# Antibody Fv mutants against pyocin activator protein PrtN

Target, PrtN: MQPVLMEKIMNTLFLLMAEFNTPNIELSAVSQKYFGMSPATAEAKANACKLPVPTYRIGTSQKAKRCINIQDLAEYIDKRREEGRAEWEQVRTVKQKDKEHH

Starting Fv, with heavy (HC) and light (LC) chains each numbered sequentially: VH: EVQLVESGGGLVQPGGSLRLSCAASGFTISNYIIHWVRQAPGKGLEWVAYISSDEGVTYYADSVKGRFTISADTSKNTAYLQMNSLRAEDTAVYYCARLRISISKFSFYFDYWGQGTLVTVSS VL: DIQMTQSPSSLSASVGDRVTITCRASQSVSSYLAWYQQKPGKAPKLLIYSASTLQSGVPSRFSGSRSGTDFTLTISSLQPEDFATYYCQQFHGVRATFGQGTKVEIK

The predicted pose of the binder on its target:
């Protein structure tokens, strides 16, 4: 049962849906941009279940393209952004305290 | 109850400026993307701009880019449309609307609209 | 620019008639399309999203369908409160685009 969660509209999800025009995104299309790795490396990590998001194939062929879900990608991007913001804010707070001592 | 209320419309001369407000209630504006859509008298709907106030992301229609600025004040739960260098063709009722996303249906749509505020640009 | 072509621009009908309005997307667009009803002096009201999904509280006489890039709004039995202007709407990227509207008038 899925609870009625907060109705927040993720801007990241909106932009990704506009960019890819599909909920099933080919892993090769995003491996460099969003995971910072070559398509071959991303495929190898996916085979080992070492990517930060789940992957799947559409269809029964082993040659079917490996995909990721657009919502999972959006959540991953947002998590990484929040982590980066928190780290950036900590550094700015330290610099402000050092400035006040001088 | 979700509600959007526009204000700030009025009569202004060409080249003038006007600031519209979109006050939201029943939801937190920083959790949503807000759009402005306008309608010239007797004409259809024209999309103007959007803002994601949580992330500060904005985007504008070509017809208003460089002249209009959309912003938000999350402490007042209000979005704004600053309109500069106004032209006669900017005369319209201006609506704000809330964007909804259906992931499973792969669609975007406006589920709530304000009542609109009239902007008249004439000499 | 990408345009939505909506037809007819106006129509006259009697209460009880079946009314069909068509919107053609300029490009292949899957299920973005929404339909809105607007009465004079009022804001638009969402009727249908994702081409065929009825918004909560909208009467079941309204329905939407898709065939390729052609989208259809149907009112199965027109009621007095259905006399209004109807707009289709889609997104191209992050940009919303509306049809020019169809005014439904009483015959």
């Amino acid at each position: 049962m899925q609870p009625v969660l907060m109705e927040k509209i993720m801007n990241t999800l909106f932009l990704l849906m506009a960019e890819f025009n599909t909920p099933n995104i080919e892993l090769s299309a995003v491996s460099q941009k969003y995971f910072g790795m070559s398509p071959a490396t991303a495929e190898a990590k996916a085979n080992a279940c070492k990517l930060p998001v789940p992957t799947y194939r559409i269809g029964t062929s082993q040659k079917a393209k490996r995909c990721i879900n657009i919502q999972d990608l959006a959540e991953y991007i947002d998590k990484r952004r929040e982590e980066g913001r928190a780290e950036w804010e900590q550094v700015r707070t330290v610099k402000q305290k050092d400035k006040e001592h001088h | 109850e979700v509600q959007l209320v526009e204000s700030g419309g009025g009569l202004v001369q060409p080249g003038g400026s006007l600031r519209l407000s979109c006050a939201a209630s029943g939801f937190t504006i920083s959790n949503y993307i807000i759009h402005w859509v306008r309608q010239a008298p007797g004409k259809g709907l024209e999309w103007v701009a959007y803002i994601s106030s949580d992330e500060g992301v904005t985007y504008y229609a070509d017809s208003v880019k460089g002249r209009f600025t959309i912003s938000a004040d999350t402490s007042k739960n209000t979005a704004y449309l600053q309109m500069n260098s106004l032209r006669a063709e900017d005369t319209a009722v201006y609506y704000c609307a809330r964007l909804r996303i259906s992931i499973s249906k792969f669609s975007f749509y406006f589920d709530y609209w304000g009542q609109g505020t009239l902007v008249t640009v004439s000499s | 620019d990408i345009q939505m072509t909506q037809s007819p621009s106006s129509l006259s009908a009697s209460v009880g008639d079946r009314v069909t309005i068509t919107c053609r997307a300029s490009q292949s667009v899957s299920s973005y399309l929404a339909w809105y009803q607007q009465k004079p002096g009022k804001a638009p009201k969402l009727l249908i999203y994702s081409a065929s999904t009825l918004q909560s509280g909208v009467p079941s006489r309204f329905s939407g369908s898709r065939s390729g890039t052609d989208f259809t709004l149907t009112i199965s039995s027109l009621q007095p409160e259905d006399f209004a202007t109807y707009y289709c709407q889609q997104f191209h990227g992050v940009r919303a685009t509306f049809g020019q509207g169809t005014k439904v008038e009483i015959k």

All structures and effects on binding described here are computed, and none has been measured.

## CDR-L3 and the CDR-H2 and H3 loops

With LC G93->F, the binder is predicted to bind more avidly. The starting Fv cannot be placed on PrtN with confidence, whereas the mutant settles with its new CDR-L3 ring against the target's helical A18 and E19. The ring probably supplies a contact surface that glycine lacks. This mutant becomes the working design.

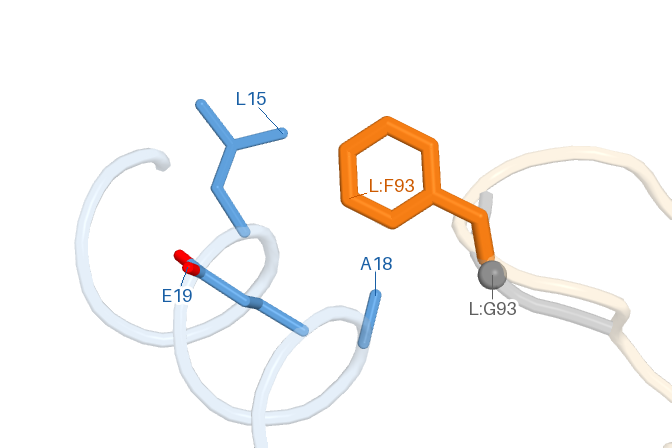
LC G93->F near target L15, A18 and E19, with the old side chain gray, the new one orange and target residues blue. These views use one predicted model apiece and draw its polar contacts as dashes; only those that persist from model to model count as bonds in the text.

Should HC Y50->D and HC V57->M be made, predicted recognition deteriorates. In CDR-H2, Y50 hydrogen-bonds to target N11 and rests on F14, while V57 also meets N11. The mutant has no reliable placement. A carboxylate beside the target's phenyl ring is a plausible cause, but methionine may contribute. Neither is kept.

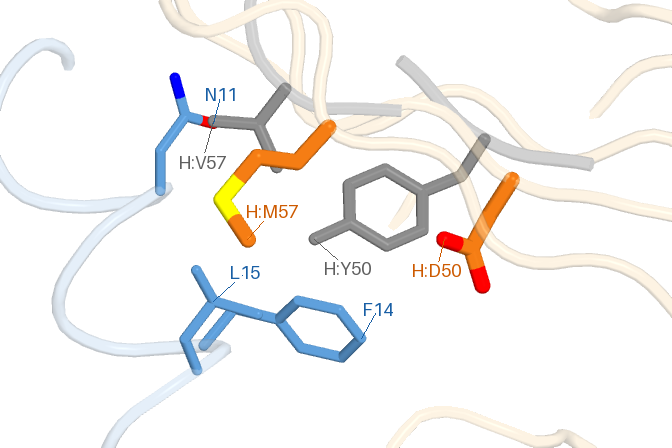
HC Y50->D and HC V57->M beside target N11, F14 and L15.

Here HC F106->Y sharply lowers predicted binding. The CDR-H3 phenylalanine nestles among target M17, N21, T22, P23 and I70, and with tyrosine the pose becomes uncertain. Only a hydroxyl is added, which suggests that the site lacks room or a polar partner for it. F106 stays.

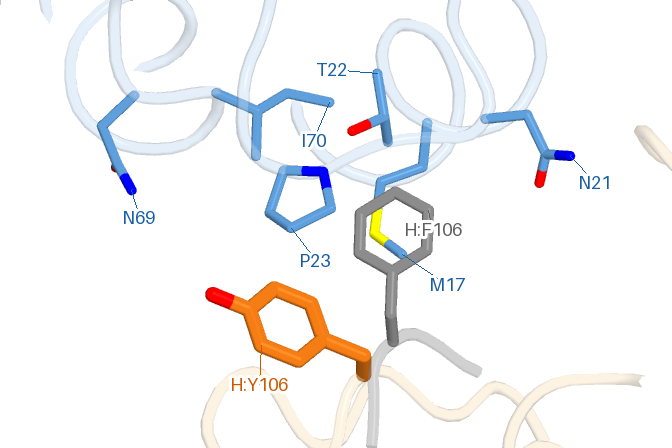
HC F106->Y among target M17, N21, T22, P23, N69 and I70.

## The loops around target F14 and N11

The computed outcome of HC G26->L with LC F91->L is a large loss. HC G26, in CDR-H1, has no lasting target contact, while LC F91, in CDR-L3, lies against target F14. No dependable pose remains. Either the lost aromatic pairing or a loop deprived of glycine's flexibility could be responsible, and both mutations are dropped.

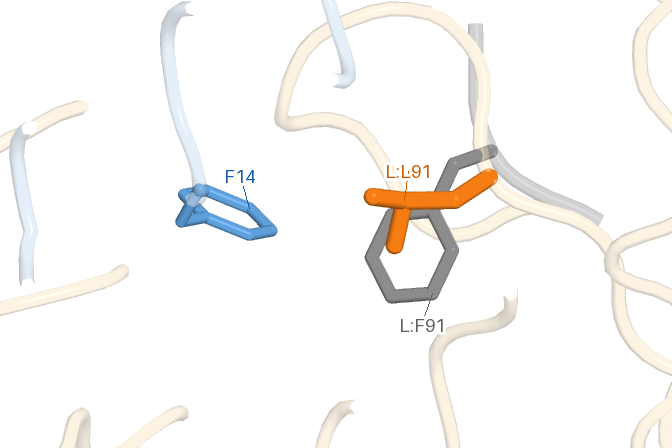
LC F91->L next to target F14.

Binding with HC I33->K and HC R100->K is predicted to worsen greatly. I33 in CDR-H1 contacts target I9, N11 and F14, whereas R100 in CDR-H3 only grazes E7 and I9. The mutant cannot be docked convincingly. Charge in the largely nonpolar surroundings of I33 is the likelier problem, though untested alone. The pair is discarded.

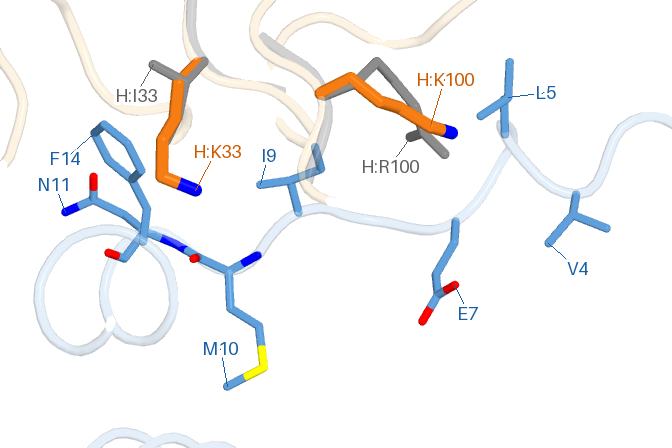
HC I33->K and HC R100->K laid onto the earlier pose, with target V4, L5, E7, I9, M10, N11 and F14.

When HC S52->V is applied, modelled binding weakens. Valine still meets target N11, but the pose shifts. HC N31 gives up target K8 and a backbone hydrogen bond with I9 for a hydrogen bond to E7, HC Y32 leaves I9, and HC V57 gains L15. A branched side chain may fit poorly here, so serine stays.

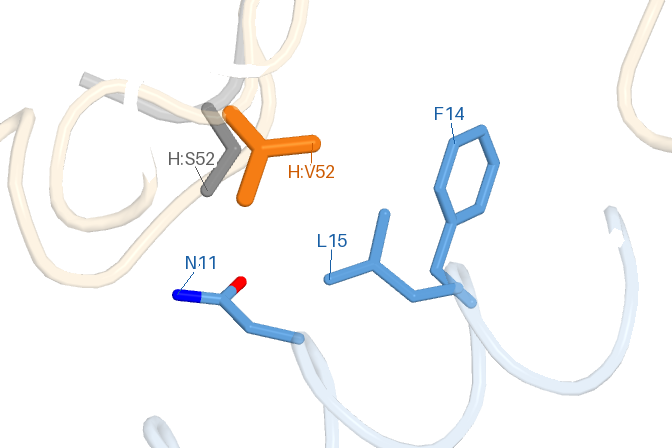
HC S52->V near target N11, F14 and L15, with the old binder laid onto the new pose.

## CDR-L3 and CDR-H1

With LC F93->I, the binder is predicted to bind less avidly. The ring covers target A18 and E19, but isoleucine merely brushes A18. HC Y59 also loses target L15, and HC F108 loses A18. Hydrophobicity alone seems insufficient without the ring's reach, and F93 is retained.

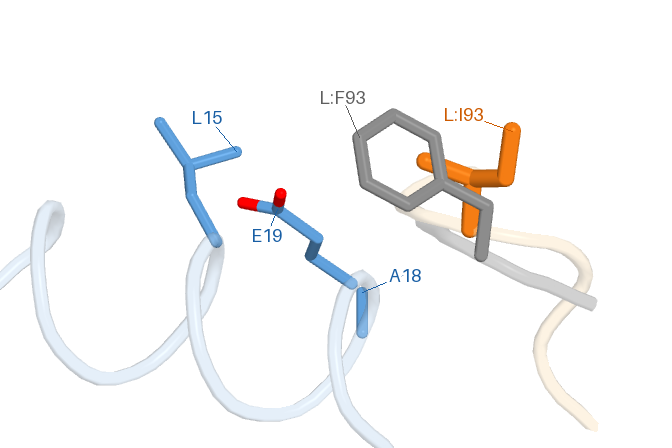
LC F93->I beside target L15, A18 and E19.

Should HC Y32->R be made, predicted recognition continues about unaltered. Tyrosine's contact with target I9 gives way to a salt bridge with E7. HC I101 moves from target I9 to M10, and HC N31 loses its backbone bond with I9. The gains and losses appear to cancel, and the working design keeps tyrosine.

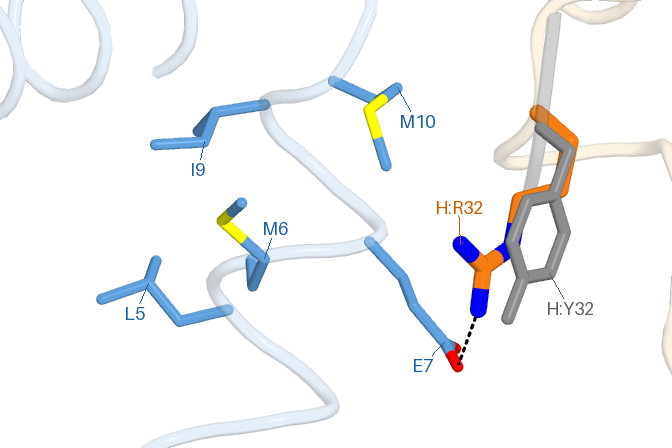
HC Y32->R near target L5, M6, E7, I9 and M10.

## CDR-H2 and the center of the site

Here HC S52->T with LC F91->L lowers predicted binding steeply. The original residues touch target N11 and F14 respectively, and the mutant has no trustworthy pose. Threonine branches as valine does, and leucine at LC 91 has already featured in a large loss. Both are suspects, and neither is kept.

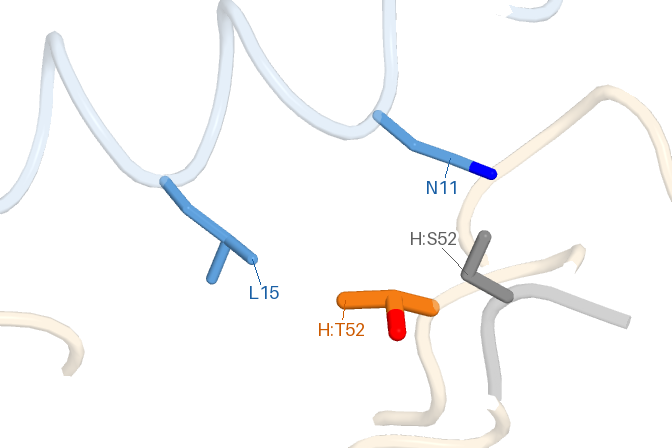
HC S52->T near target N11 and L15.

The computed outcome of HC D54->R with HC L99->E is a severe loss. D54 forms a salt bridge with target K8, and L99 in CDR-H3 lies on F14. The mutant's placement is unresolved. Arginine could repel the lysine, while glutamate would bring charge against a nonpolar ring, so either might explain the result. Both are rejected.

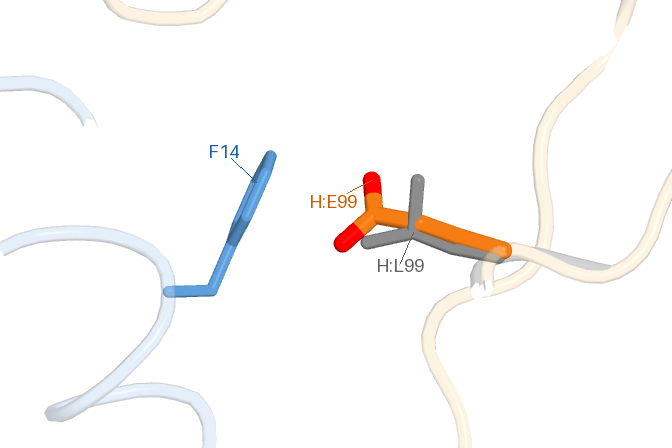
HC L99->E laid onto the earlier pose beside target F14.

## CDR-H1 and CDR-H3

Binding with HC G26->H and HC D111->Y is predicted to hold. Neither position keeps a consistent target contact, before or after. Elsewhere, HC D54 gains a salt bridge with target R81 and HC E55 a hydrogen bond to T12, while bonds from HC N31 to I9 and HC Y50 to N11 disappear. The exchange brings no clear benefit and is not adopted.

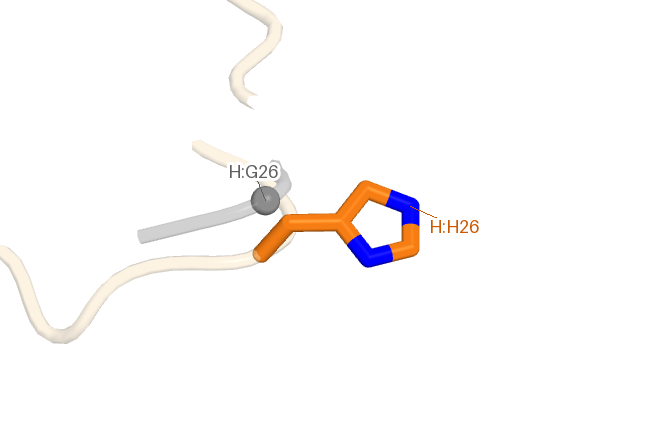
HC G26->H with the old binder laid onto the new pose and no target residue close enough to draw.

When HC R100->S is applied, modelled binding persists essentially unchanged. Arginine only skims target E7 and I9, and serine makes no regular contact. Little seems to depend on this side chain in the present pose, and the working design stays as it is.

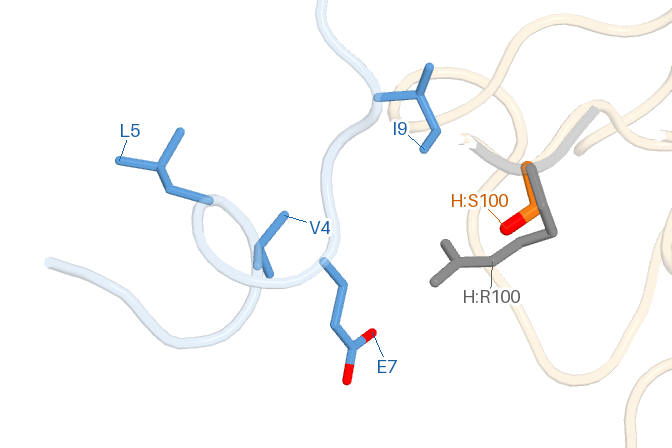
HC R100->S near target V4, L5, E7 and I9.

With HC I33->L and HC F108->K, the binder is expected to bind far less avidly. I33 touches target I9, N11 and F14, and F108 in CDR-H3 covers F14, M17 and A18. The mutant finds no credible pose. Lysine would suit that hydrophobic helix face poorly, though leucine's different shape may matter too. Neither goes forward.

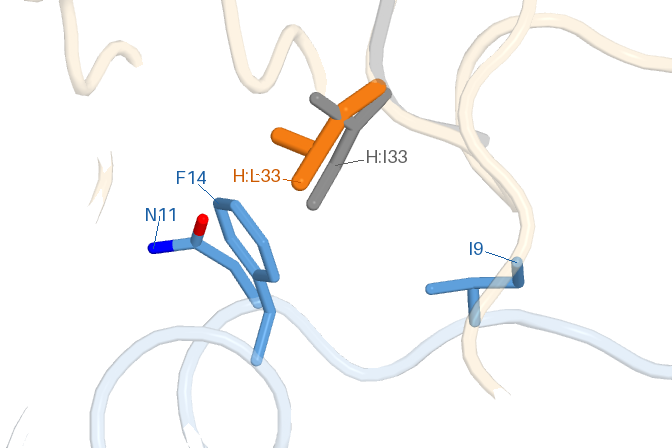
HC I33->L laid onto the earlier pose, with target I9, N11 and F14.

## CDR-H3, the light chain and the target's basic residues

Should HC S104->E and LC V94->Q be made, predicted recognition improves. HC 104 stays clear of the target. LC 94 trades contact with target F14 for contact and a backbone-to-backbone hydrogen bond with A18. The pose shifts: HC N31 and Y32 release their contacts in the target's K8–I9 stretch, while HC S30 bonds through its backbone to N11, HC D54 pairs with R81 and HC E55 bonds to T12. The gain may come from this reseating and cannot be assigned to either mutation. Both enter the working design.

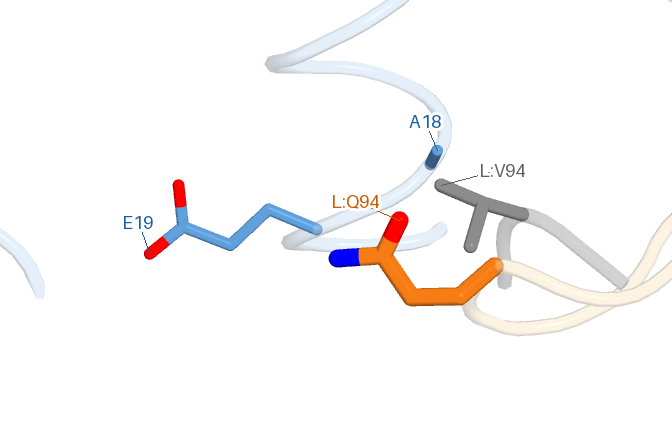
LC V94->Q near target A18 and E19, with the old binder laid onto the new pose.

Here HC D54->Y with LC S30->F lowers predicted binding. Aspartate's salt bridges with target K8 and R81 become a simple ring contact with R81. In CDR-L1, serine's hydrogen bond to the target N21 backbone is replaced by contact with P23. The rings probably fail to repay the lost polar interactions, and both are dropped.

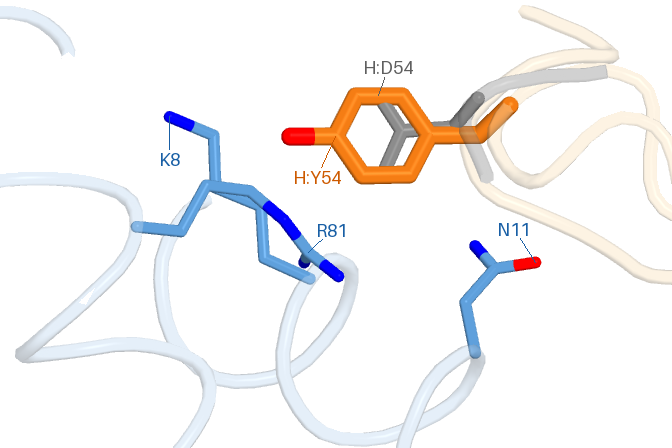
HC D54->Y beside target K8, N11 and R81.

The computed outcome of HC R100->S, on this newer working design, is a loss. Arginine now has no persistent target contact, and serine just grazes M10. HC I101 loses target M17, and LC F91 loses A18. Direct contacts do not explain why a previously neutral mutation now costs something, though an effect on loop shape is possible. R100 stays.

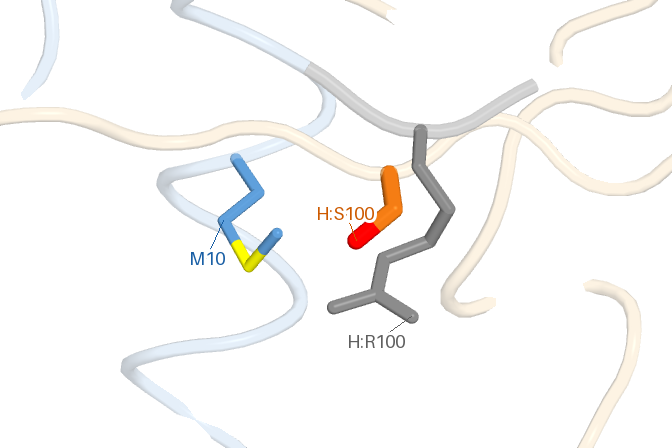
HC R100->S near target M10.

## CDR-H2 and its neighboring loops

Binding with HC E55->Y and HC F108->L is predicted to improve. Glutamate bonds to target T12, touches L15 and pairs with R81, but sits near the like-charged D78. Tyrosine hydrogen-bonds to T12 and R81 and spreads across N11, T12, L15 and R81. HC L108 preserves contact with target F14 and M17, and HC S52 gains a hydrogen bond to N11. Broader coverage without repulsion is a plausible explanation, although the mutations are not separated. Both join the working design.

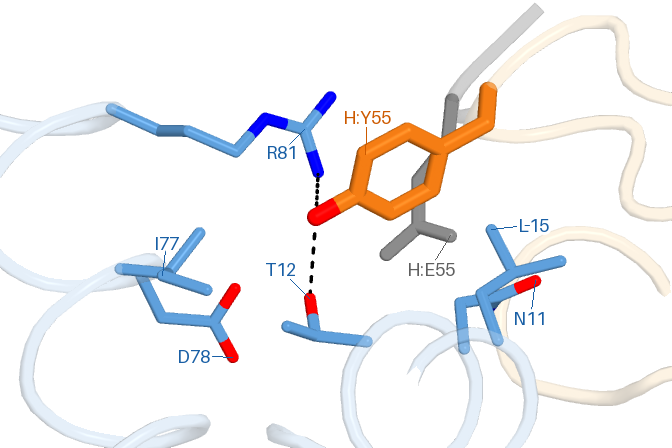
HC E55->Y among target N11, T12, L15, I77, D78 and R81.

When HC Y32->I and HC Y50->S are applied, modelled binding remains about the same. HC 32 loses its hydrogen bond to target E7 and only brushes M10 and N11, while HC S50 still reaches F14. HC Y59 gains target F14 and A18, and the HC N31 backbone bonds to N11, perhaps compensating. The pair is not adopted.

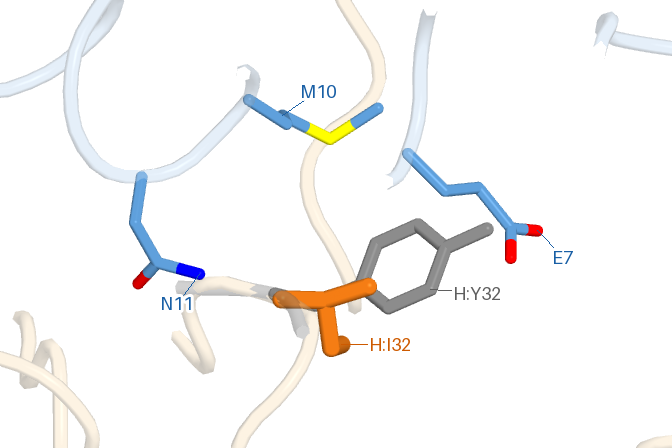
HC Y32->I near target E7, M10 and N11.

## What PrtN wants from a binder

The best design carries HC E55->Y, S104->E and F108->L with LC G93->F and V94->Q. It is predicted to bind far better than the start, with moderate confidence in the interface.

Final Fv: VH: EVQLVESGGGLVQPGGSLRLSCAASGFTISNYIIHWVRQAPGKGLEWVAYISSDYGVTYYADSVKGRFTISADTSKNTAYLQMNSLRAEDTAVYYCARLRISIEKFSLYFDYWGQGTLVTVSS VL: DIQMTQSPSSLSASVGDRVTITCRASQSVSSYLAWYQQKPGKAPKLLIYSASTLQSGVPSRFSGSRSGTDFTLTISSLQPEDFATYYCQQFHFQRATFGQGTKVEIK

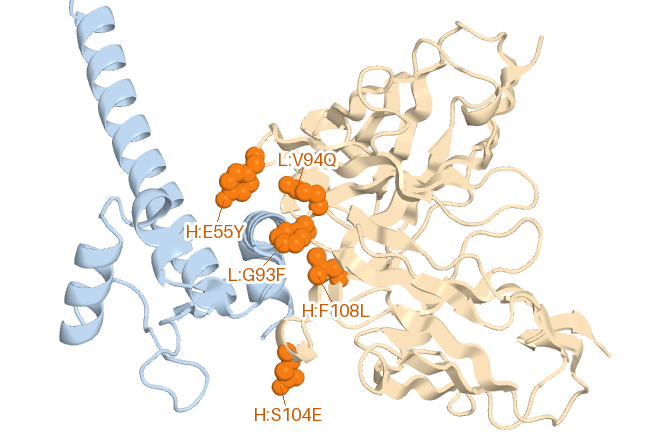
The whole final complex, with the target pale blue, the binder pale orange and side chains that differ from the start as orange spheres.

The predictions favor nonpolar cover for the target's helical M10, L13, F14 and M17, supplied by HC I33, L99, I101, I103 and L108 together with LC F91. They favor phenylalanine at HC 106, against target M17 and the N21–P23 loop, and at LC 93, beside target E19–N21 and next to the LC Q94 contact with A18.

Around this core, the models prefer matched polar groups: small HC S52 at target N11, acidic HC D54 at R81, HC Y55 bonding to T12 and R81, and LC S30 and H92 bonding to N21. HC 32 and 50 appear more tolerant of change.

The predictions argue against tyrosine at HC 106, isoleucine at LC 93 and branching at HC 52. Less certainly, since the evidence comes from paired mutations, they disfavor charge near target F14, leucine at LC 91 and removal of the acid at HC 54.